The target is an N-6-adenine-methyltransferase from Mycolicibacterium, possibly just one domain of it: MAFQPFAGGTDVWLTPRHLLAALGEFDLDPCAAPDPTRWPTARRHICLPDDGLSAPWSGRVWLNPPYGAQVHRWVSRLADHGDGIALIFARTDTTGFMNHVWRRADAVCFLQRRLVFHHSDGTAAANDCGAPSVLVAFGRNNVDILARAIERGQLGAVLVDRETGWQLPASDPTLPFEDA

The starting design is a 72-residue minibinder: DEDDKRFEALKSAAMEELRPEMEEKAKEKGLISAKDVIDTLDRFLDAMRRDFKPNRDVDLEDIKRLVRAVIQ

Modelled complex:
Amino acid sequence: MAFQPFAGGTDVWLTPRHLLAALGEFDLDPCAAPDPTRWPTARRHICLPDDGLSAPWSGRVWLNPPYGAQVHRWVSRLADHGDGIALIFARTDTTGFMNHVWRRADAVCFLQRRLVFHHSDGTAAANDCGAPSVLVAFGRNNVDILARAIERGQLGAVLVDRETGWQLPASDPTLPFEDA
Amino acid sequence: DEDDKRFEALKSAAMEELRPEMEEKAKEKGLISAKDVIDTLDRFLDAMRRDFKPNRDVDLEDIKRLVRAVIQ
């Protein structure tokens, strides 16, 4: 999701709060939407005009990078960092996805339902995103957190874990980002 | 081998059962033919089996849940 405004209003797409609640507290969001005090995603935020790609990263990272060609740079930086979760579109037929997600991630989490993002004023977007979303985990702690969220029914997703195989959603999951 | 044959049968059954959903998704997007959606998903599921070995207890409903999550 790009954080740049679109015509017709404030079109910064904010990560659903209940999704973040299921994943626990993050230390850094290096690609935060403007005014992070209104919609915090982590303990520390890097927003424009500061460049999160070039800044030092520490701790457990939440990454919701801008849509488009730059996604592979952000995901590669997270892979190098080795501790965090990225939310990106499921672009499984692209070279970028294969090189930066598939080959490098410790697990990929395919969400059963499209996310409903929010505008900066807190209202839900009129449409879901244009493509399904995945959570990409680097670091085994983050994989375990995803696995536990799915087991508890907090996250409706299929998790494919490079080490342990596939984990499927609970038969009746209570998804924190669905109909909340 | 026998596990590969089982997975291939499950994949084929899931793809066939969900064909109307894949066709509707392709129509909704307007940019990708139904064949392209099906072929892309087929290749993707093969890569997943190869690189993220499914557990032995994966069944048809499990594959259908994954397919739905990917094409939604």

The target site combines a helix carrying M98, W102 and R103, strands carrying F110, V158, V160 and W166, and loops that include D93, Q112, R162 and L168. It offers aromatic and aliphatic surface with charged groups nearby. Below, positions up to 72 belong to the binder, and those from 90 upward belong to the target.

All structures and outcomes here come from a prediction model, and none was measured in the lab. Each design is built on the best so far, the reference, and compared with it. The first reference is the starting design, which the model cannot place on the target with confidence.

The first design makes D51W in helix 2, and it comes out behind in the prediction. A small acid becomes a large aromatic, but neither version has a reliable pose, so there are no contacts to explain the result.

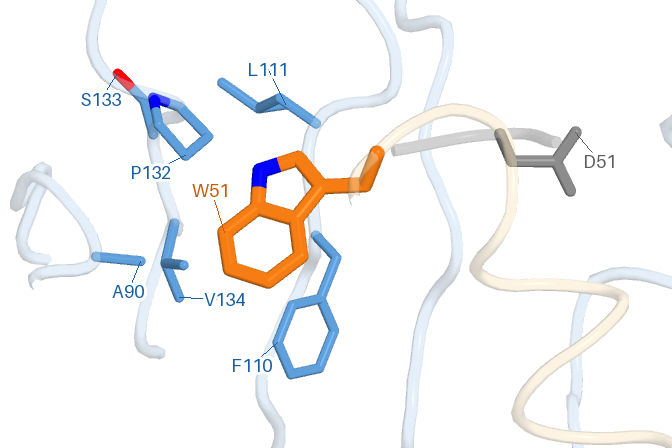
D51W near target F110, L111 and P132, with the old binder laid onto the new pose; in the close-ups the old side chain is gray, the new one orange and the target's residues blue. Here and below, any dashes link polar atoms that lie close in one sampled model; the description keeps to bonds found in a majority of the models.

L66M in helix 3, together with Q72F at the C-terminus, gives a poorer predicted binder. A branched side chain becomes a flexible one and an amide becomes a ring. The placement stays uncertain, and the two effects can't be separated.

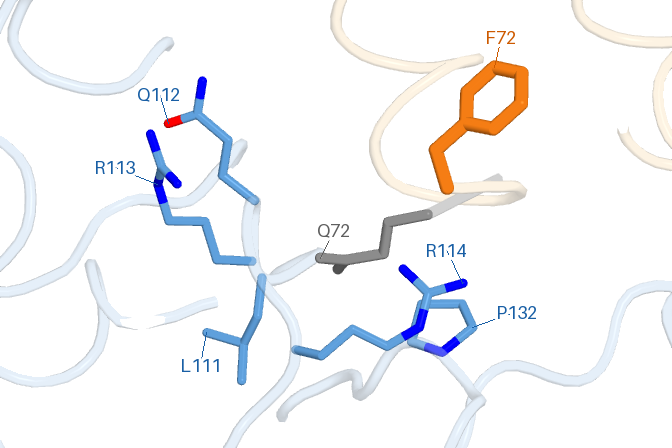
Q72F with target Q112, R113 and R114.

R65L is predicted to be tolerated, with about the same result as the reference. Trading a positive charge on helix 3 for a hydrophobic group does not settle the pose, and the mutation is not kept.

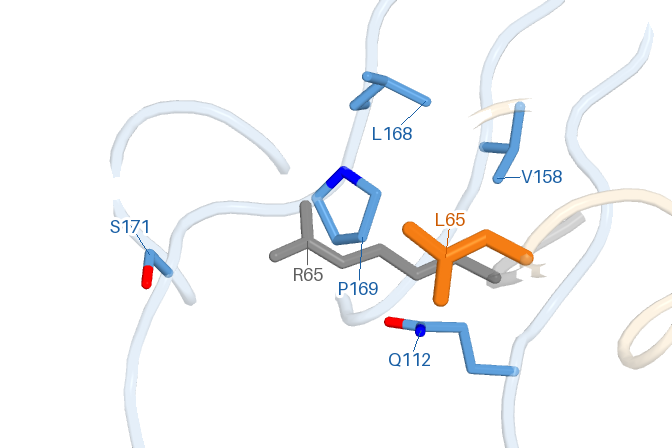
R65L with target V158, L168 and P169.

With Q72W, predicted binding is essentially unchanged. Tryptophan offers plenty of surface to bury, but on the terminal residue it produces no defined interface.

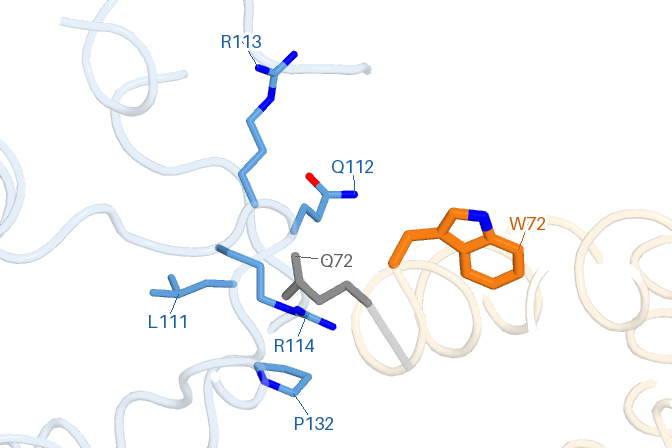
Q72W with target Q112, R113 and R114.

The next design pairs V58F, in the loop before helix 3, with A69E in that helix, and predicted affinity is lower. Either the added bulk or the added charge could be responsible, and without a trustworthy pose we can't tell which.

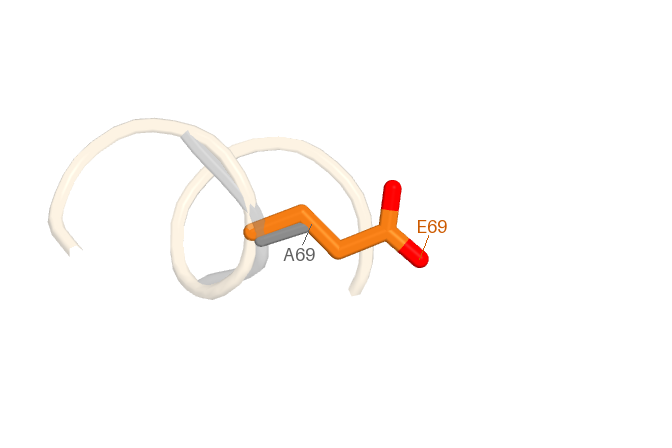
A69E, with the old binder laid onto the new pose and no target residue close enough to draw.

R65M plus Q72R comes out level in the prediction. In effect this moves a positive charge from helix 3 to the chain end, and the binder's position remains unresolved.

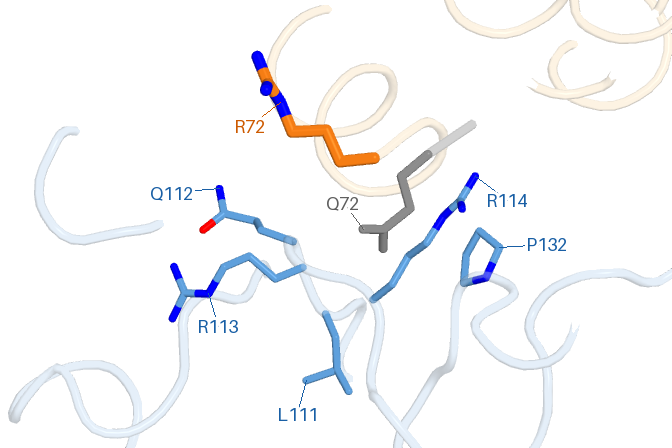
Q72R with target L111, Q112, R113 and R114.

F52A, in the loop after helix 2, is predicted to be damaging. It removes a large hydrophobic group, though with both poses uncertain no particular lost contact can be blamed. The starting design remains the reference.

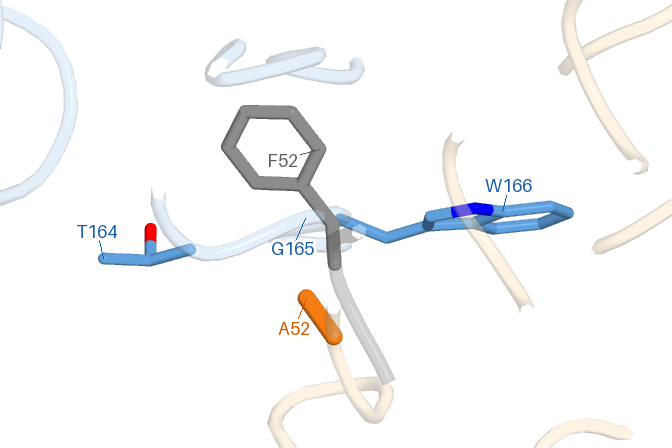
F52A near target T164, G165 and W166, with the old binder laid onto the new pose.

A69I in helix 3 makes predicted binding stronger. The model now finds a credible pose, with I69 resting against target F110 and Q112. The likely reason is that isoleucine reaches the phenyl ring and supplies nonpolar packing that a lone methyl group cannot. This design becomes the reference.

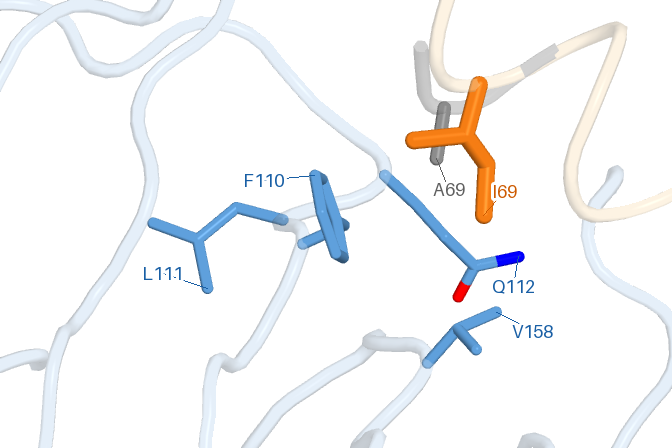
A69I with target F110, L111, Q112 and V158.

Combining F52A with D62A in helix 3 gives a design that falls behind in the prediction. In the reference, F52 lies against target A107, V108, V160, D161 and R162 and makes a backbone hydrogen bond to W166, while D62 touches L168. With both mutations, the pose is uncertain again. Losing the broad packing of F52 is the more plausible cause, since F52A was also unfavorable alone.

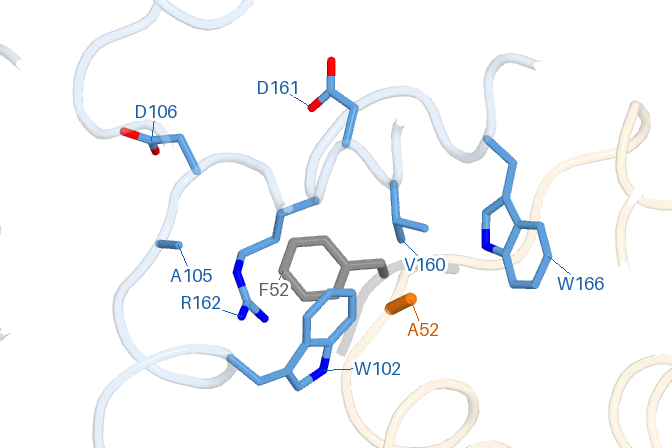
F52A with target W102, V160, D161, R162 and W166.

F44L in helix 2, again with D62A, is predicted to be advantageous. F44 contacted target W102 and F110, whereas L44 keeps only W102 in this model, and binder A47 loses touch with M98. A62 meets L168 as the aspartate did. The shrinking contacts don't explain the gain, although removing a carboxylate from beside a leucine may help. Neither mutation can be credited alone, and both go into the reference. Since D62A is acceptable here, F52A looks more clearly like the problem in the previous design.

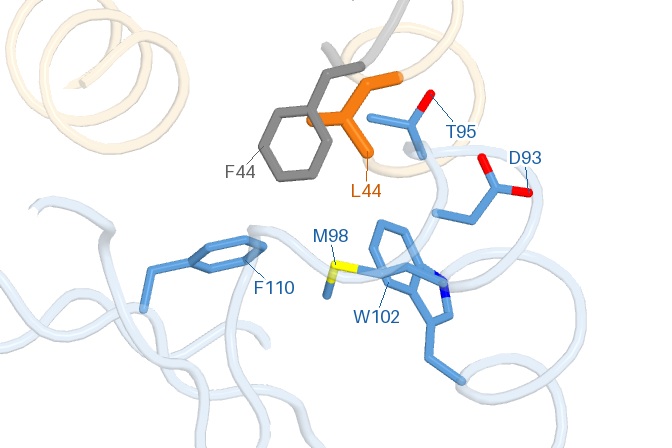
F44L with target M98, W102 and F110.

Next, D51W is combined with E61K in helix 3, and predicted affinity is higher. D51 formed a salt bridge with target R103. W51 gives that up, packs against W102 and R103, and makes a backbone hydrogen bond to R162. An indole suits both a neighboring aromatic ring and the long side chain of an arginine. Position 61 has no lasting target contact before or after, so W51 is the likelier contributor, though a charge effect from K61 can't be excluded. D51W was unfavorable in the starting design, which suggests that it may need a binder that is already seated. Both mutations are carried forward.

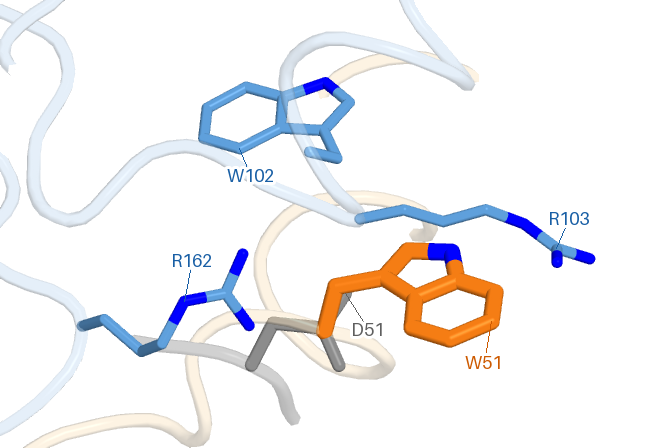
D51W with target W102, R103 and R162.

R56D and V58K, both in the loop between helices 2 and 3, make predicted binding much weaker. R56 had no consistent target contact, but V58 sat against W166, and the new design has no dependable pose. Putting a charge in place of that valine probably spoils a hydrophobic contact. The charge reversal at 56 could also disturb the loop.

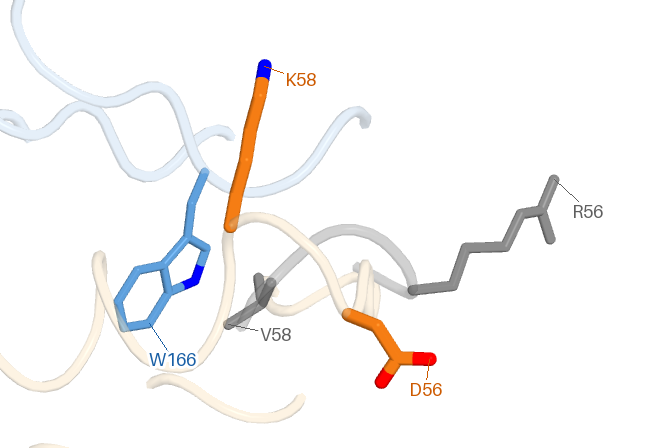
V58K and R56D near target W166, with the variant laid onto the earlier design's pose.

F52M with A62V is predicted to be tolerated, with no real gain or loss. F52 touched target W102, D106, A107, V160, D161 and R162, while M52 keeps V160 and turns to G165 and W166. V62 meets W166 and L168, just as alanine did. Binder W51 leaves R103 but gains packing on A105 and hydrogen bonds to the backbone of W102 and A105, while binder F7 and N55 lose packing on W166 and G165, respectively. These shifts may offset one another. Position 52 seems to need hydrophobic bulk more than a ring as such, and the reference stays as it is.

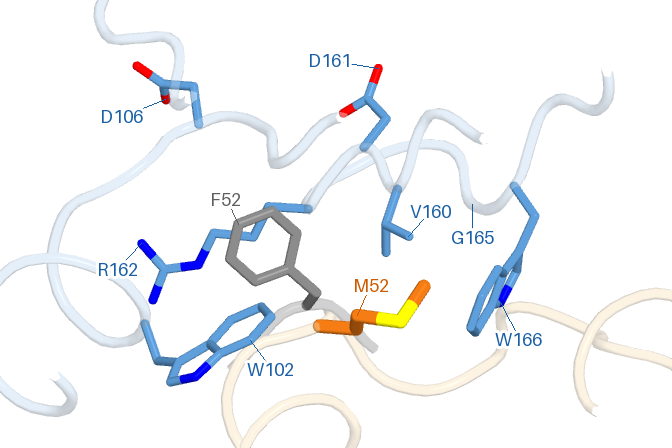
F52M with target W102, V160, G165 and W166.

A47P in helix 2 yields a poorer predicted binder. A47 touched target W102, and P47 touches M98 as well, but the whole pose moves. Binder L44 leaves W102 and F110 for T92 and D93, and F7 loses W166, although W51 gains a hydrogen bond to the W102 backbone. Proline cannot donate the backbone hydrogen bond a helix relies on, so distortion of helix 2 probably outweighs the new contacts.

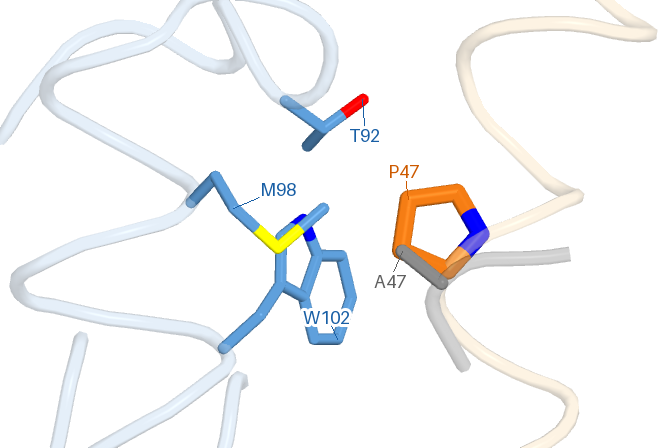
A47P with target T92, M98 and W102.

Under the reversion I69A, predicted affinity is lower. In the current reference, I69 packs against target Q112 and V158 and makes a backbone hydrogen bond to R114. Alanine only grazes F110, L111, Q112 and P132. Binder Q72 picks up contacts with R113, P132 and the L111 backbone, but these evidently don't compensate. Having been changed alone in both directions, position 69 has good support for isoleucine over alanine.

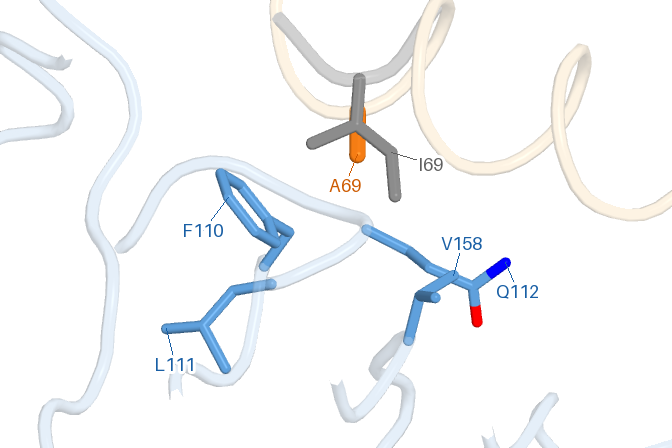
I69A with target F110, L111, Q112 and V158.

M48I in helix 2 comes out ahead in the prediction. Both residues contact target W102, V160 and W166, so any local benefit presumably lies in fit, with the stiffer, branched isoleucine sitting better among these hydrophobic groups. Further along the helix, binder T40 gains a hydrogen bond to target D93, which may contribute too. The mutation is kept.

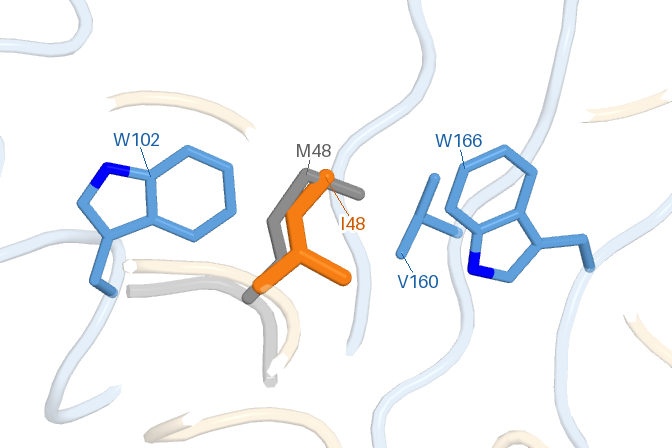
M48I with target W102, V160 and W166.

That design is the best overall, carrying F44L, M48I, D51W, E61K, D62A and A69I. It is a far better predicted binder than the start, and its modelled interface is confident: DEDDKRFEALKSAAMEELRPEMEEKAKEKGLISAKDVIDTLDRLLDAIRRWFKPNRDVDLKAIKRLVRIVIQ

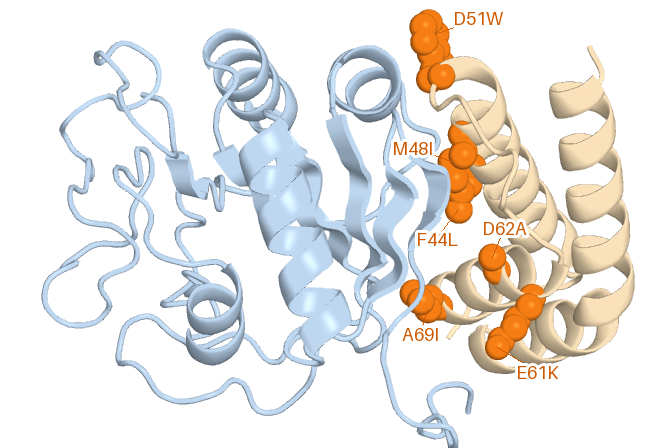
The final complex, with the target pale blue, the binder pale orange and the side chains that differ from the start as orange spheres.

For this target, the predictions favor a hydrophobic face spanning W102, F110, V160 and W166. On binder helix 2, L44, A47, I48 and W51 gather around W102, with leucine, alanine, isoleucine and tryptophan giving a graded range of sizes. Position 52 does best with a large hydrophobic residue, phenylalanine or perhaps methionine, against V160. Binder F7, V58, A62, I63 and L66 cover W166, with a small nonpolar residue sufficient at 62, while L66, I69 and V70 meet F110. The isoleucines at 48 and 69 have the firmest support, because each was tested alone.

Polar contacts line the edges of the model: binder T40 and R43 pair with D93, N55 hydrogen bonds to W166, and Q72 to Q112 and R114. The predictions argue against alanine at 52 or 69, proline at 47, and the combination of aspartate at 56 with lysine at 58. Aromatic residues at the C-terminus brought no predicted gain, though they were tried only before the binder had a defined pose.